Residue replacements in an antibody Fv directed at TadE

The target was the bacterial pilus assembly protein TadE.

Target sequence: MNGLVAVAFLGFLGRLHAAGVQVANTSQSAARAASLTASSSDALVAARDAVESSTLMPRCSGTPVTEMDWQPSSTGSWQGGSVTVTVRCTVDNQSLSGVWTPGSRTISASDTQPIDRYKR

Starting Fv, numbered sequentially along each chain: VH: QVQLVESGPALVKPTQTLTLTCSFSGFSLSDRDIGVSWIRQPPGKALEWLALIYYNDDETYSSSLKTRLTISKDTSKSQVVLTMTNMDPVDTATYYCARNLDFGYFFLIAFDLWGRGTLVTVSS VL: QPVLTQPPSASGTPGQRVTISCSGSSSKTKFSLVSWYQQVPGTAPKLLIYGNDGRPSGVPDRFSGSKSATSASLAISGLQSEDEADYYCAAAVSSDDYEGVFGGGTKLTVL

In silico complex, binder last:
Amino acid sequence: MNGLVAVAFLGFLGRLHAAGVQVANTSQSAARAASLTASSSDALVAARDAVESSTLMPRCSGTPVTEMDWQPSSTGSWQGGSVTVTVRCTVDNQSLSGVWTPGSRTISASDTQPIDRYKR
Amino acid sequence: QVQLVESGPALVKPTQTLTLTCSFSGFSLSDRDIGVSWIRQPPGKALEWLALIYYNDDETYSSSLKTRLTISKDTSKSQVVLTMTNMDPVDTATYYCARNLDFGYFFLIAFDLWGRGTLVTVSS
Amino acid sequence: QPVLTQPPSASGTPGQRVTISCSGSSSKTKFSLVSWYQQVPGTAPKLLIYGNDGRPSGVPDRFSGSKSATSASLAISGLQSEDEADYYCAAAVSSDDYEGVFGGGTKLTVL
């Protein structure tokens, strides 16, 4: 009994870490894809496609929730803008531990990428 | 070909419950990136968002009206239904249903297709 | 007051450029993706701009949208008499819960 609990706990920690890396990689891929587009509306499509094609999709117990914040450079400024994508994925604790475990947890990550100063 | 049509018009007495049906064609609520919303406009006043239901059954409601509102869908009938309880004369308005393009996993408000609207009058 | 604030009116003469602003009413109101609607009196609203700057098929290119950190703007260049209408911004806002909101509307008069 104690050995089974210890193995389940170590499995939980390992899978929690792996899920965190997947969410972070997904947010980075989406923000990178968005940063390569010319406009906010094109950035939405690029970010959606990156999330949809990610390995994160089958791991979430529901649809991952995303936010995008597109901040272009201001008019007349030589400073570049940025885009930030935040991804939130809810996973059941049972899927993390490998044994019956009640509850769920939300794992989120954000990534910010620069936008070229020529984009508006 | 692609359209939404609200039921009505309706005359409702104060305290009664309003039920509005949005019938749509040319798209499905089982399609990803689609939602249907209800918006109202009192005569001579601004648009007011009421509720939204997504393809994945997520629902959102105006925080000021959420205790009075219920939104539901019947994908097989291509219908979305709004129920609003305890109607009052201030609820007299044109009620619209509209399609929202969700862009998948983002909270985006983009009502790209609107019904013609239906007048709801609340008077005794 | 409204979560999204617009000027109640705007005006211009044919050929001019007019801008209409949309801003959050408090520093806690976060919105990042704005859409704009035109409503001719007696008709349903029509989508002009989505995702801050996207223009649907069939909307003339003299309509444009932009957003800074705290406000959004609709610009109408080459103003025409048929542009006389009410204009609304809308967004999902995240102050307490995510919900859709409209601005109070701007009545555009073409002189």

All structures and changes in binding were computed predictions, not measurements.

1. The first round put asparagine in place of heavy-chain Phe106 and histidine in place of light-chain Gly54. The phenylalanine had rested against target Leu44, Ala47, Arg48 and Thr66 through Met68, while the glycine grazed target Ser41. The model suggested that the pair severely hindered recognition, so the starting design remained the baseline. No reliable complex emerged. Losing a large hydrophobic side chain was a plausible cause, although the histidine may have contributed.

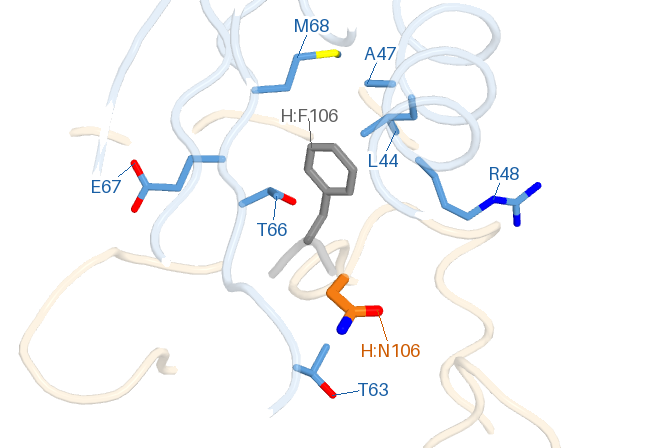
Asparagine in place of heavy-chain Phe106, with the old side chain gray, the new one orange and target residues, including Leu44, Arg48 and Thr66, blue. Dashes in these pictures mark polar contacts in a single prediction; the text goes by what most predictions agree on, which may be fewer bonds.

2. Lysine was introduced in place of heavy-chain Asn56, and alanine in place of light-chain Gly54. The original residues had only brushed target Thr63 and Ser41, respectively. The variant was predicted to lose affinity and was dropped. Its placement was uncertain, and such marginal contacts did little to explain the loss.

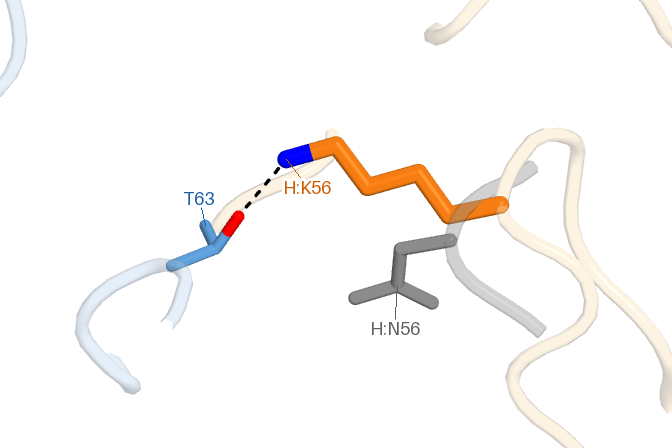
Lysine in place of heavy-chain Asn56, near target Thr63.

3. This round combined leucine in place of heavy-chain Phe106, aspartate in place of light-chain Asn52 and phenylalanine in place of light-chain Tyr98. The old phenylalanine had spanned the target's helix and strand, while the asparagine and tyrosine hydrogen-bonded to target Ser40 and Glu67, respectively. Binding was expected to weaken, and the baseline stood. No dependable structure was obtained, but removing the tyrosine hydroxyl or adding charge beside target Ser40 could have disturbed polar contacts.

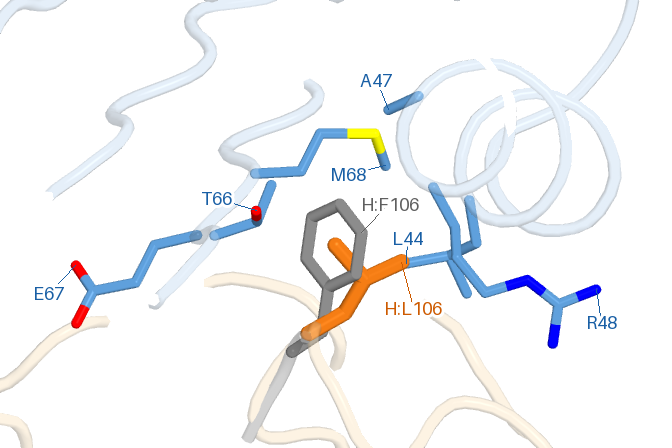
Leucine in place of heavy-chain Phe106, among target Leu44, Ala47, Arg48 and Thr66.

4. Light-chain CDR-L2 received isoleucine in place of Gly51, lysine in place of Asn52 and glycine in place of Asp53. Each original residue had hydrogen-bonded to target Ser40, and the aspartate also to target Ser41. The model indicated greatly impaired recognition, and none was kept. The Fv could not be positioned with confidence, perhaps because the changes together dismantled the loop's hydrogen-bond network.

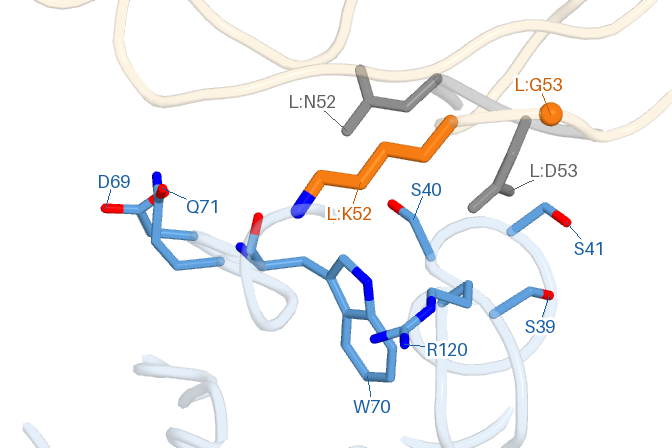
Lysine and glycine in place of light-chain Asn52 and Asp53, near target Ser39, Ser40 and Ser41.

5. Heavy-chain CDR-H3 received tryptophan in place of Gly104 and lysine in place of Tyr105. The glycine had lacked a stable partner, whereas the tyrosine lay against target Arg48, Glu52, Met57, Thr63 and Pro64 and bonded through its backbone to target Thr66. The variant was predicted to keep roughly the baseline's affinity and was not adopted. The lysine met target Val65, the tryptophan found no lasting contact, and heavy-chain Phe106 lost its packing against target Glu67 and Met68. The contacts did not explain why these losses were tolerated.

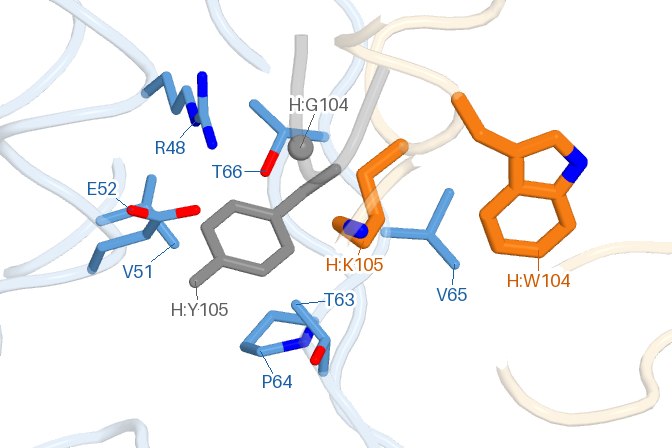
Tryptophan and lysine in place of heavy-chain Gly104 and Tyr105, with target Arg48, Glu52, Val65 and Thr66.

6. Aspartate in place of heavy-chain Gly104 and tyrosine in place of heavy-chain Phe107 accompanied proline in place of light-chain Ser32. The glycine had no regular contact, the phenylalanine touched target Val65, and the serine met target Asp69 and hydrogen-bonded to the target's Met68 backbone. Much weaker binding was expected, leaving the baseline unchanged. No trustworthy arrangement resulted. Proline, which lacks a hydroxyl and constrains the backbone, was one possible cause, and added polarity in CDR-H3 another.

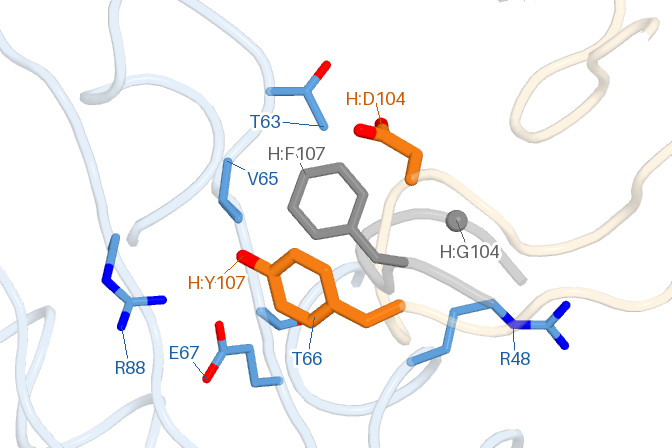
Aspartate and tyrosine in place of heavy-chain Gly104 and Phe107, with target Arg48, Val65 and Glu67.

7. Leucine in place of heavy-chain Phe106 was combined with threonine in place of both light-chain Ser32 and Ser95. The phenylalanine had bridged the target's Leu44 and Thr66 regions, the first serine contacted target Met68 and Asp69, and the second had no consistent partner. The model suggested enhanced recognition, and this variant became the baseline. The leucine lay against target Val65, and light-chain Thr32 against target Asp69. Backbone pairing with target Thr66 passed from heavy-chain Tyr105 to heavy-chain Gly104 and Leu106, while the tyrosine left target Glu52 and Thr63 and reached target Leu44. CDR-H3 may thus have fitted the strand better, although leucine had also featured in the loss of round 3 and could not be credited alone.

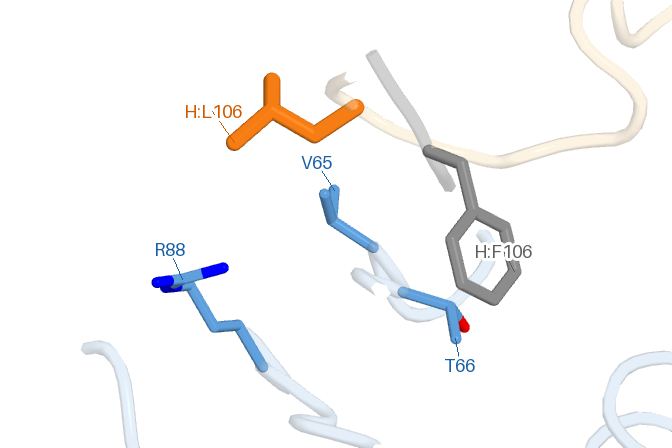
Leucine in place of heavy-chain Phe106, with target Val65, Thr66 and Arg88.

8. Tryptophan was tested in place of heavy-chain Tyr55, with isoleucine in place of light-chain Asn52. The tyrosine had skimmed target Thr63, and the asparagine had hydrogen-bonded to target Ser40. The variant was predicted to lose much of its affinity and was discarded. Its contacts were unresolved, but an isoleucine side chain cannot hydrogen-bond, which offered a likely explanation.

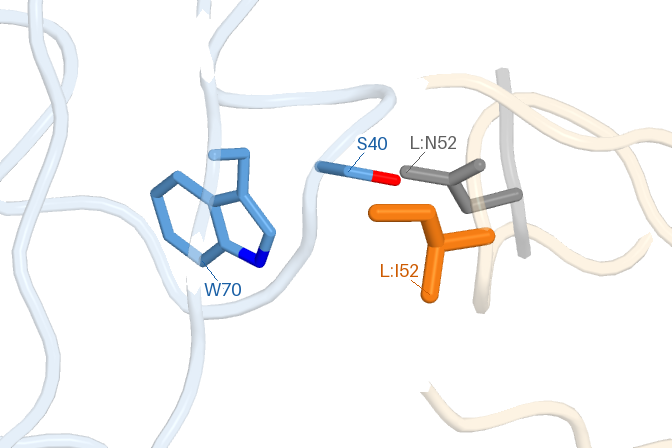
Isoleucine in place of light-chain Asn52, with target Ser40 and Trp70.

9. The next replacements were tyrosine in place of heavy-chain Phe107, which by then lay against target Glu67, and arginine in place of light-chain Asn52, a partner of target Ser40. Binding was expected to weaken sharply, and neither was retained. The model settled on no clear complex. Long, charged arginine may have fitted poorly where a compact amide had served, though the added hydroxyl could also have mattered.

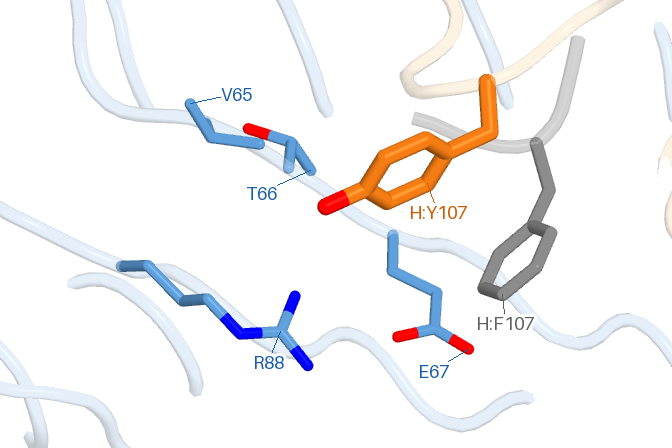
Tyrosine in place of heavy-chain Phe107, with target Val65, Thr66, Glu67 and Arg88.

10. Valine went in place of light-chain Leu33, which had contacted target Leu44, and leucine in place of light-chain Gly51, whose backbone bonded to target Ser40. The model pointed to far poorer recognition, so the baseline held. With no credible structure, a shortened hydrophobic contact and crowding at the glycine position both remained possible reasons.

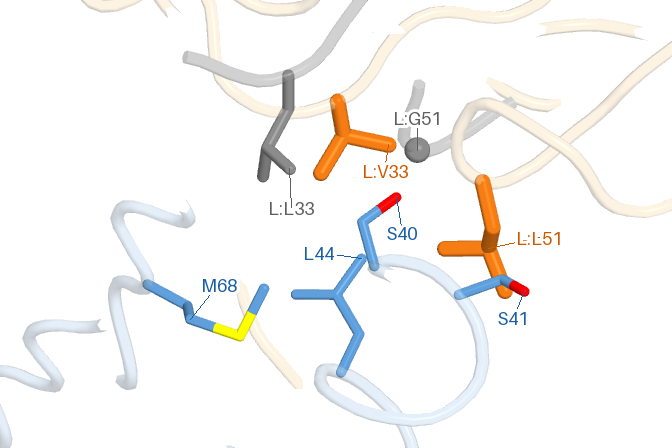
Valine and leucine in place of light-chain Leu33 and Gly51, with target Ser40, Ser41 and Leu44.

11. Glutamate in place of heavy-chain Phe103 was paired with serine in place of light-chain Gly51. The ring had made glancing contact with target Arg48, and the glycine a backbone hydrogen bond to target Ser40. A large loss of affinity was predicted, and the pair was set aside. The binding geometry was uncertain. Even serine may have been too large for the light-chain loop, or the new charge may have unsettled CDR-H3.

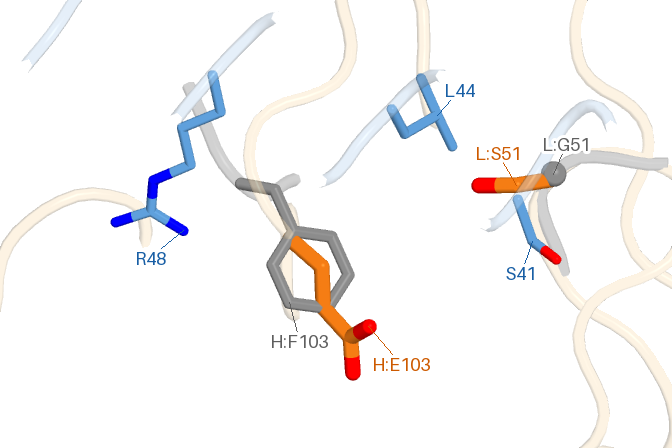
Glutamate in place of heavy-chain Phe103 and serine in place of light-chain Gly51, with target Ser41, Leu44 and Arg48.

12. This round put tyrosine in place of heavy-chain Phe103 and phenylalanine back in place of heavy-chain Leu106. The former position had grazed target Arg48, while the leucine touched target Val65 and paired with the target's Thr66 backbone. Weaker binding was expected, and the baseline was kept. The tyrosine still only grazed the arginine, and the restored ring scarcely reached target Thr66 and Glu67. Heavy-chain Arg32 gained contact with target Glu52, but heavy-chain Gly104 lost its bond to target Thr66, suggesting that poorer backbone pairing was responsible.

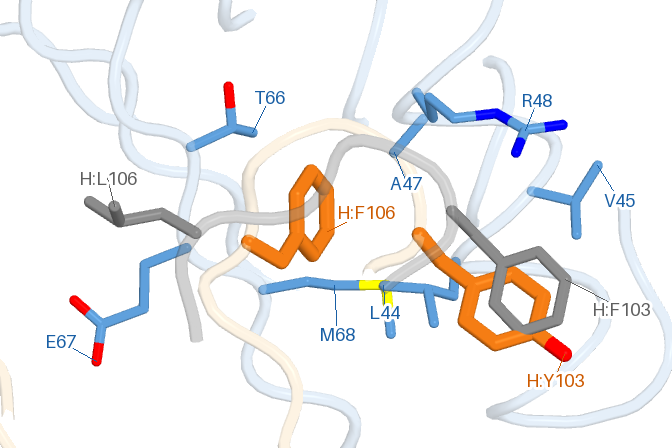
Tyrosine and phenylalanine in place of heavy-chain Phe103 and Leu106, with target Arg48, Thr66 and Glu67.

13. Glutamate was introduced in place of light-chain framework residue Tyr50, and aspartate in place of light-chain Gly54. Both originals had lain at the edge of contact with target Ser41. The model suggested strongly hindered recognition, and the variant was abandoned. No convincing complex was found, although repulsion between the added carboxylates and nearby target Asp42 was conceivable.

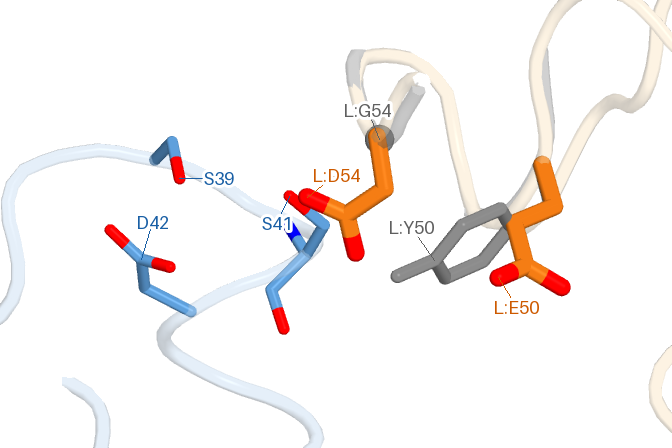
Glutamate and aspartate in place of light-chain Tyr50 and Gly54, with target Ser39, Ser41 and Asp42.

14. Light-chain CDR-L1 received proline in place of Thr32 and isoleucine in place of Leu33, which had rested on target Asp69 and Leu44, respectively. Predicted affinity fell steeply, and the baseline remained. New contacts could not be assigned. Proline beside a beta-branched residue may have distorted the loop, consistent with the loss that accompanied the same proline in round 6.

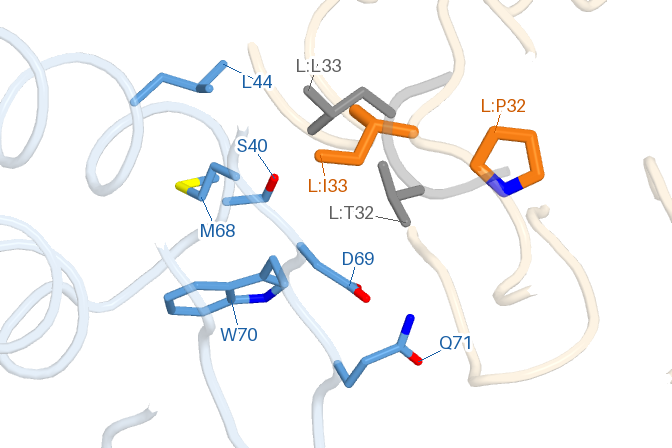
Proline and isoleucine in place of light-chain Thr32 and Leu33, with target Leu44, Met68 and Asp69.

15. Tyrosine was tried in place of both heavy-chain Leu106, which had engaged target Val65 and Thr66, and light-chain Gly51, which had bonded to target Ser40. Binding was expected to be far weaker, and neither replacement was carried forward. The model gave no secure placement, possibly because the rings were too bulky at sites where the backbone approached the target closely.

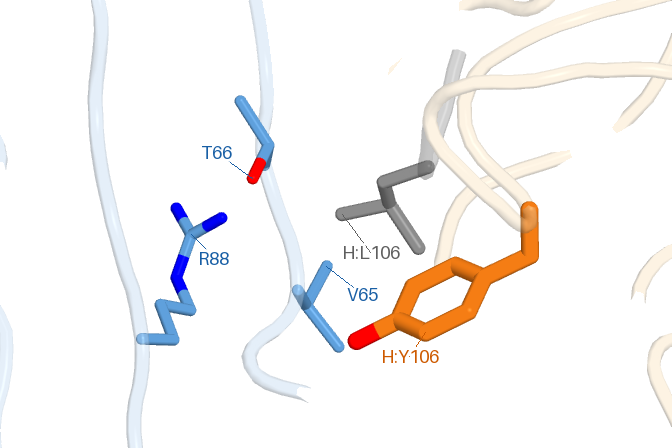
Tyrosine in place of heavy-chain Leu106, with target Val65, Thr66 and Arg88.

16. Valine was put in place of both heavy-chain Phe107 and Leu108, previously against target Glu67 and Leu44, respectively. The model indicated enhanced recognition, making this the new baseline. The Fv shifted: heavy-chain Val107 paired with the backbone of target Thr66, and heavy-chain Val108 still touched target Leu44. Heavy-chain Asp58 gained a hydrogen bond to target Thr63, and the heavy-chain Asp102 backbone one to target Arg48, although its carboxylate approached the similarly charged target Glu52. Heavy-chain Gly104 and Tyr105 released target Thr66 and Leu44, respectively. Valine favors extended backbones, so the smaller pair may have seated the loop better along the target strand.

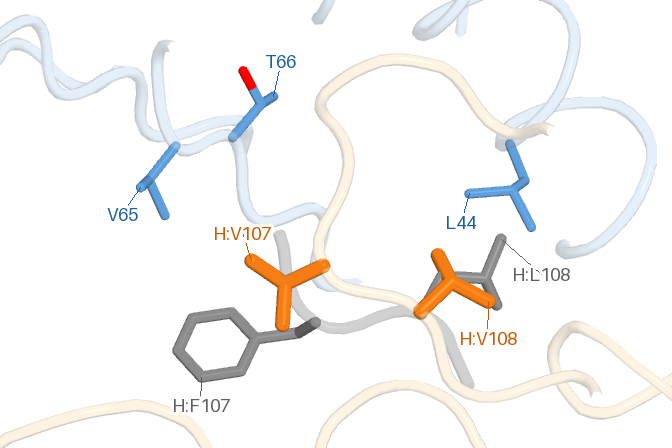
Valine in place of heavy-chain Phe107 and Leu108, with target Leu44, Val65 and Thr66.

17. Heavy-chain CDR-H2 received tryptophan in place of Tyr55, then without a persistent contact, and glycine in place of Asp58, which had hydrogen-bonded to target Thr63. The variant was predicted to gain affinity and became the baseline. The tryptophan found no steady partner, and the glycine only brushed target Gly62 and Thr63. However, heavy-chain Tyr54 gained contact with target Pro64, heavy-chain Asn56 bonded to the target's Gly62 backbone, and heavy-chain Leu106 reached target Val51. The benefit therefore seemed indirect, perhaps arising from a closer fit of neighboring residues.

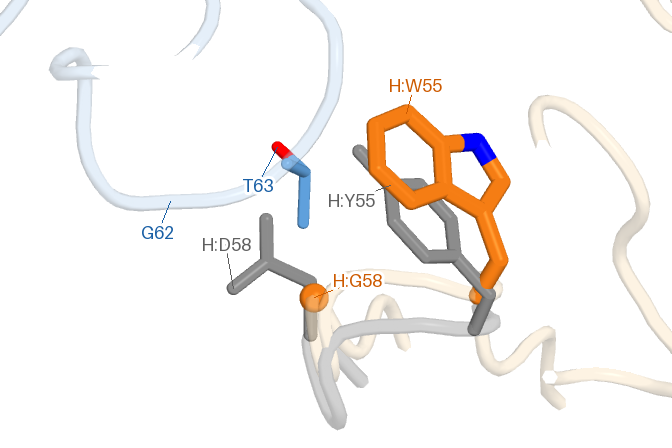
Tryptophan and glycine in place of heavy-chain Tyr55 and Asp58, with target Gly62 and Thr63.

The best design overall combined the replacements of rounds 7, 16 and 17. It had a confidently modelled interface and was predicted to bind far better than the starting Fv.

Final sequence: VH: QVQLVESGPALVKPTQTLTLTCSFSGFSLSDRDIGVSWIRQPPGKALEWLALIYWNDGETYSSSLKTRLTISKDTSKSQVVLTMTNMDPVDTATYYCARNLDFGYLVVIAFDLWGRGTLVTVSS VL: QPVLTQPPSASGTPGQRVTISCSGSSSKTKFTLVSWYQQVPGTAPKLLIYGNDGRPSGVPDRFSGSKSATSASLAISGLQSEDEADYYCAAAVSTDDYEGVFGGGTKLTVL

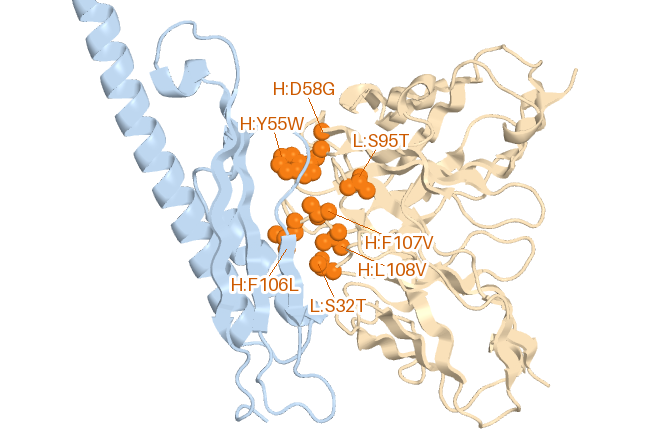
The final complex, with the target pale blue, the Fv pale orange and side chains that differ from the start as orange spheres.

The predictions favored a hydrophobic CDR-H3 that contacted both the target's helix and its strand. Heavy-chain Leu106 covered target Leu44, Ala47, Arg48 and Val51, while heavy-chain Tyr105 and Val107 paired with the backbone of target Thr66. Heavy-chain Phe103 and Val108 joined light-chain Leu33 around target Leu44. Aliphatic side chains were preferred at heavy-chain positions 106 to 108, and the tyrosine at 105 appeared replaceable in the starting design. Heavy-chain Tyr54, Asn56 and Thr60 engaged the target loop from Gly62 to Pro64. Charge pairing seemed less important, since the initial salt bridges from heavy-chain Arg32 and Asp33 to target Glu52 and Arg48 were absent from the final interface.

At target Ser40 and Ser41, the predictions favored keeping the compact, hydrogen-bonding light-chain Gly51, Asn52 and Asp53. Every variant altered within light-chain positions 50 to 54 lost predicted affinity. Hydroxyl-bearing light-chain Thr32 and Tyr98 suited the target strand from Glu67 to Asp69. The changes to avoid were added bulk or charge in and beside CDR-L2, proline at light-chain position 32, and polar or phenolic side chains at heavy-chain positions 106 and 107. Because every round combined replacements, these preferences for individual positions remained inferences.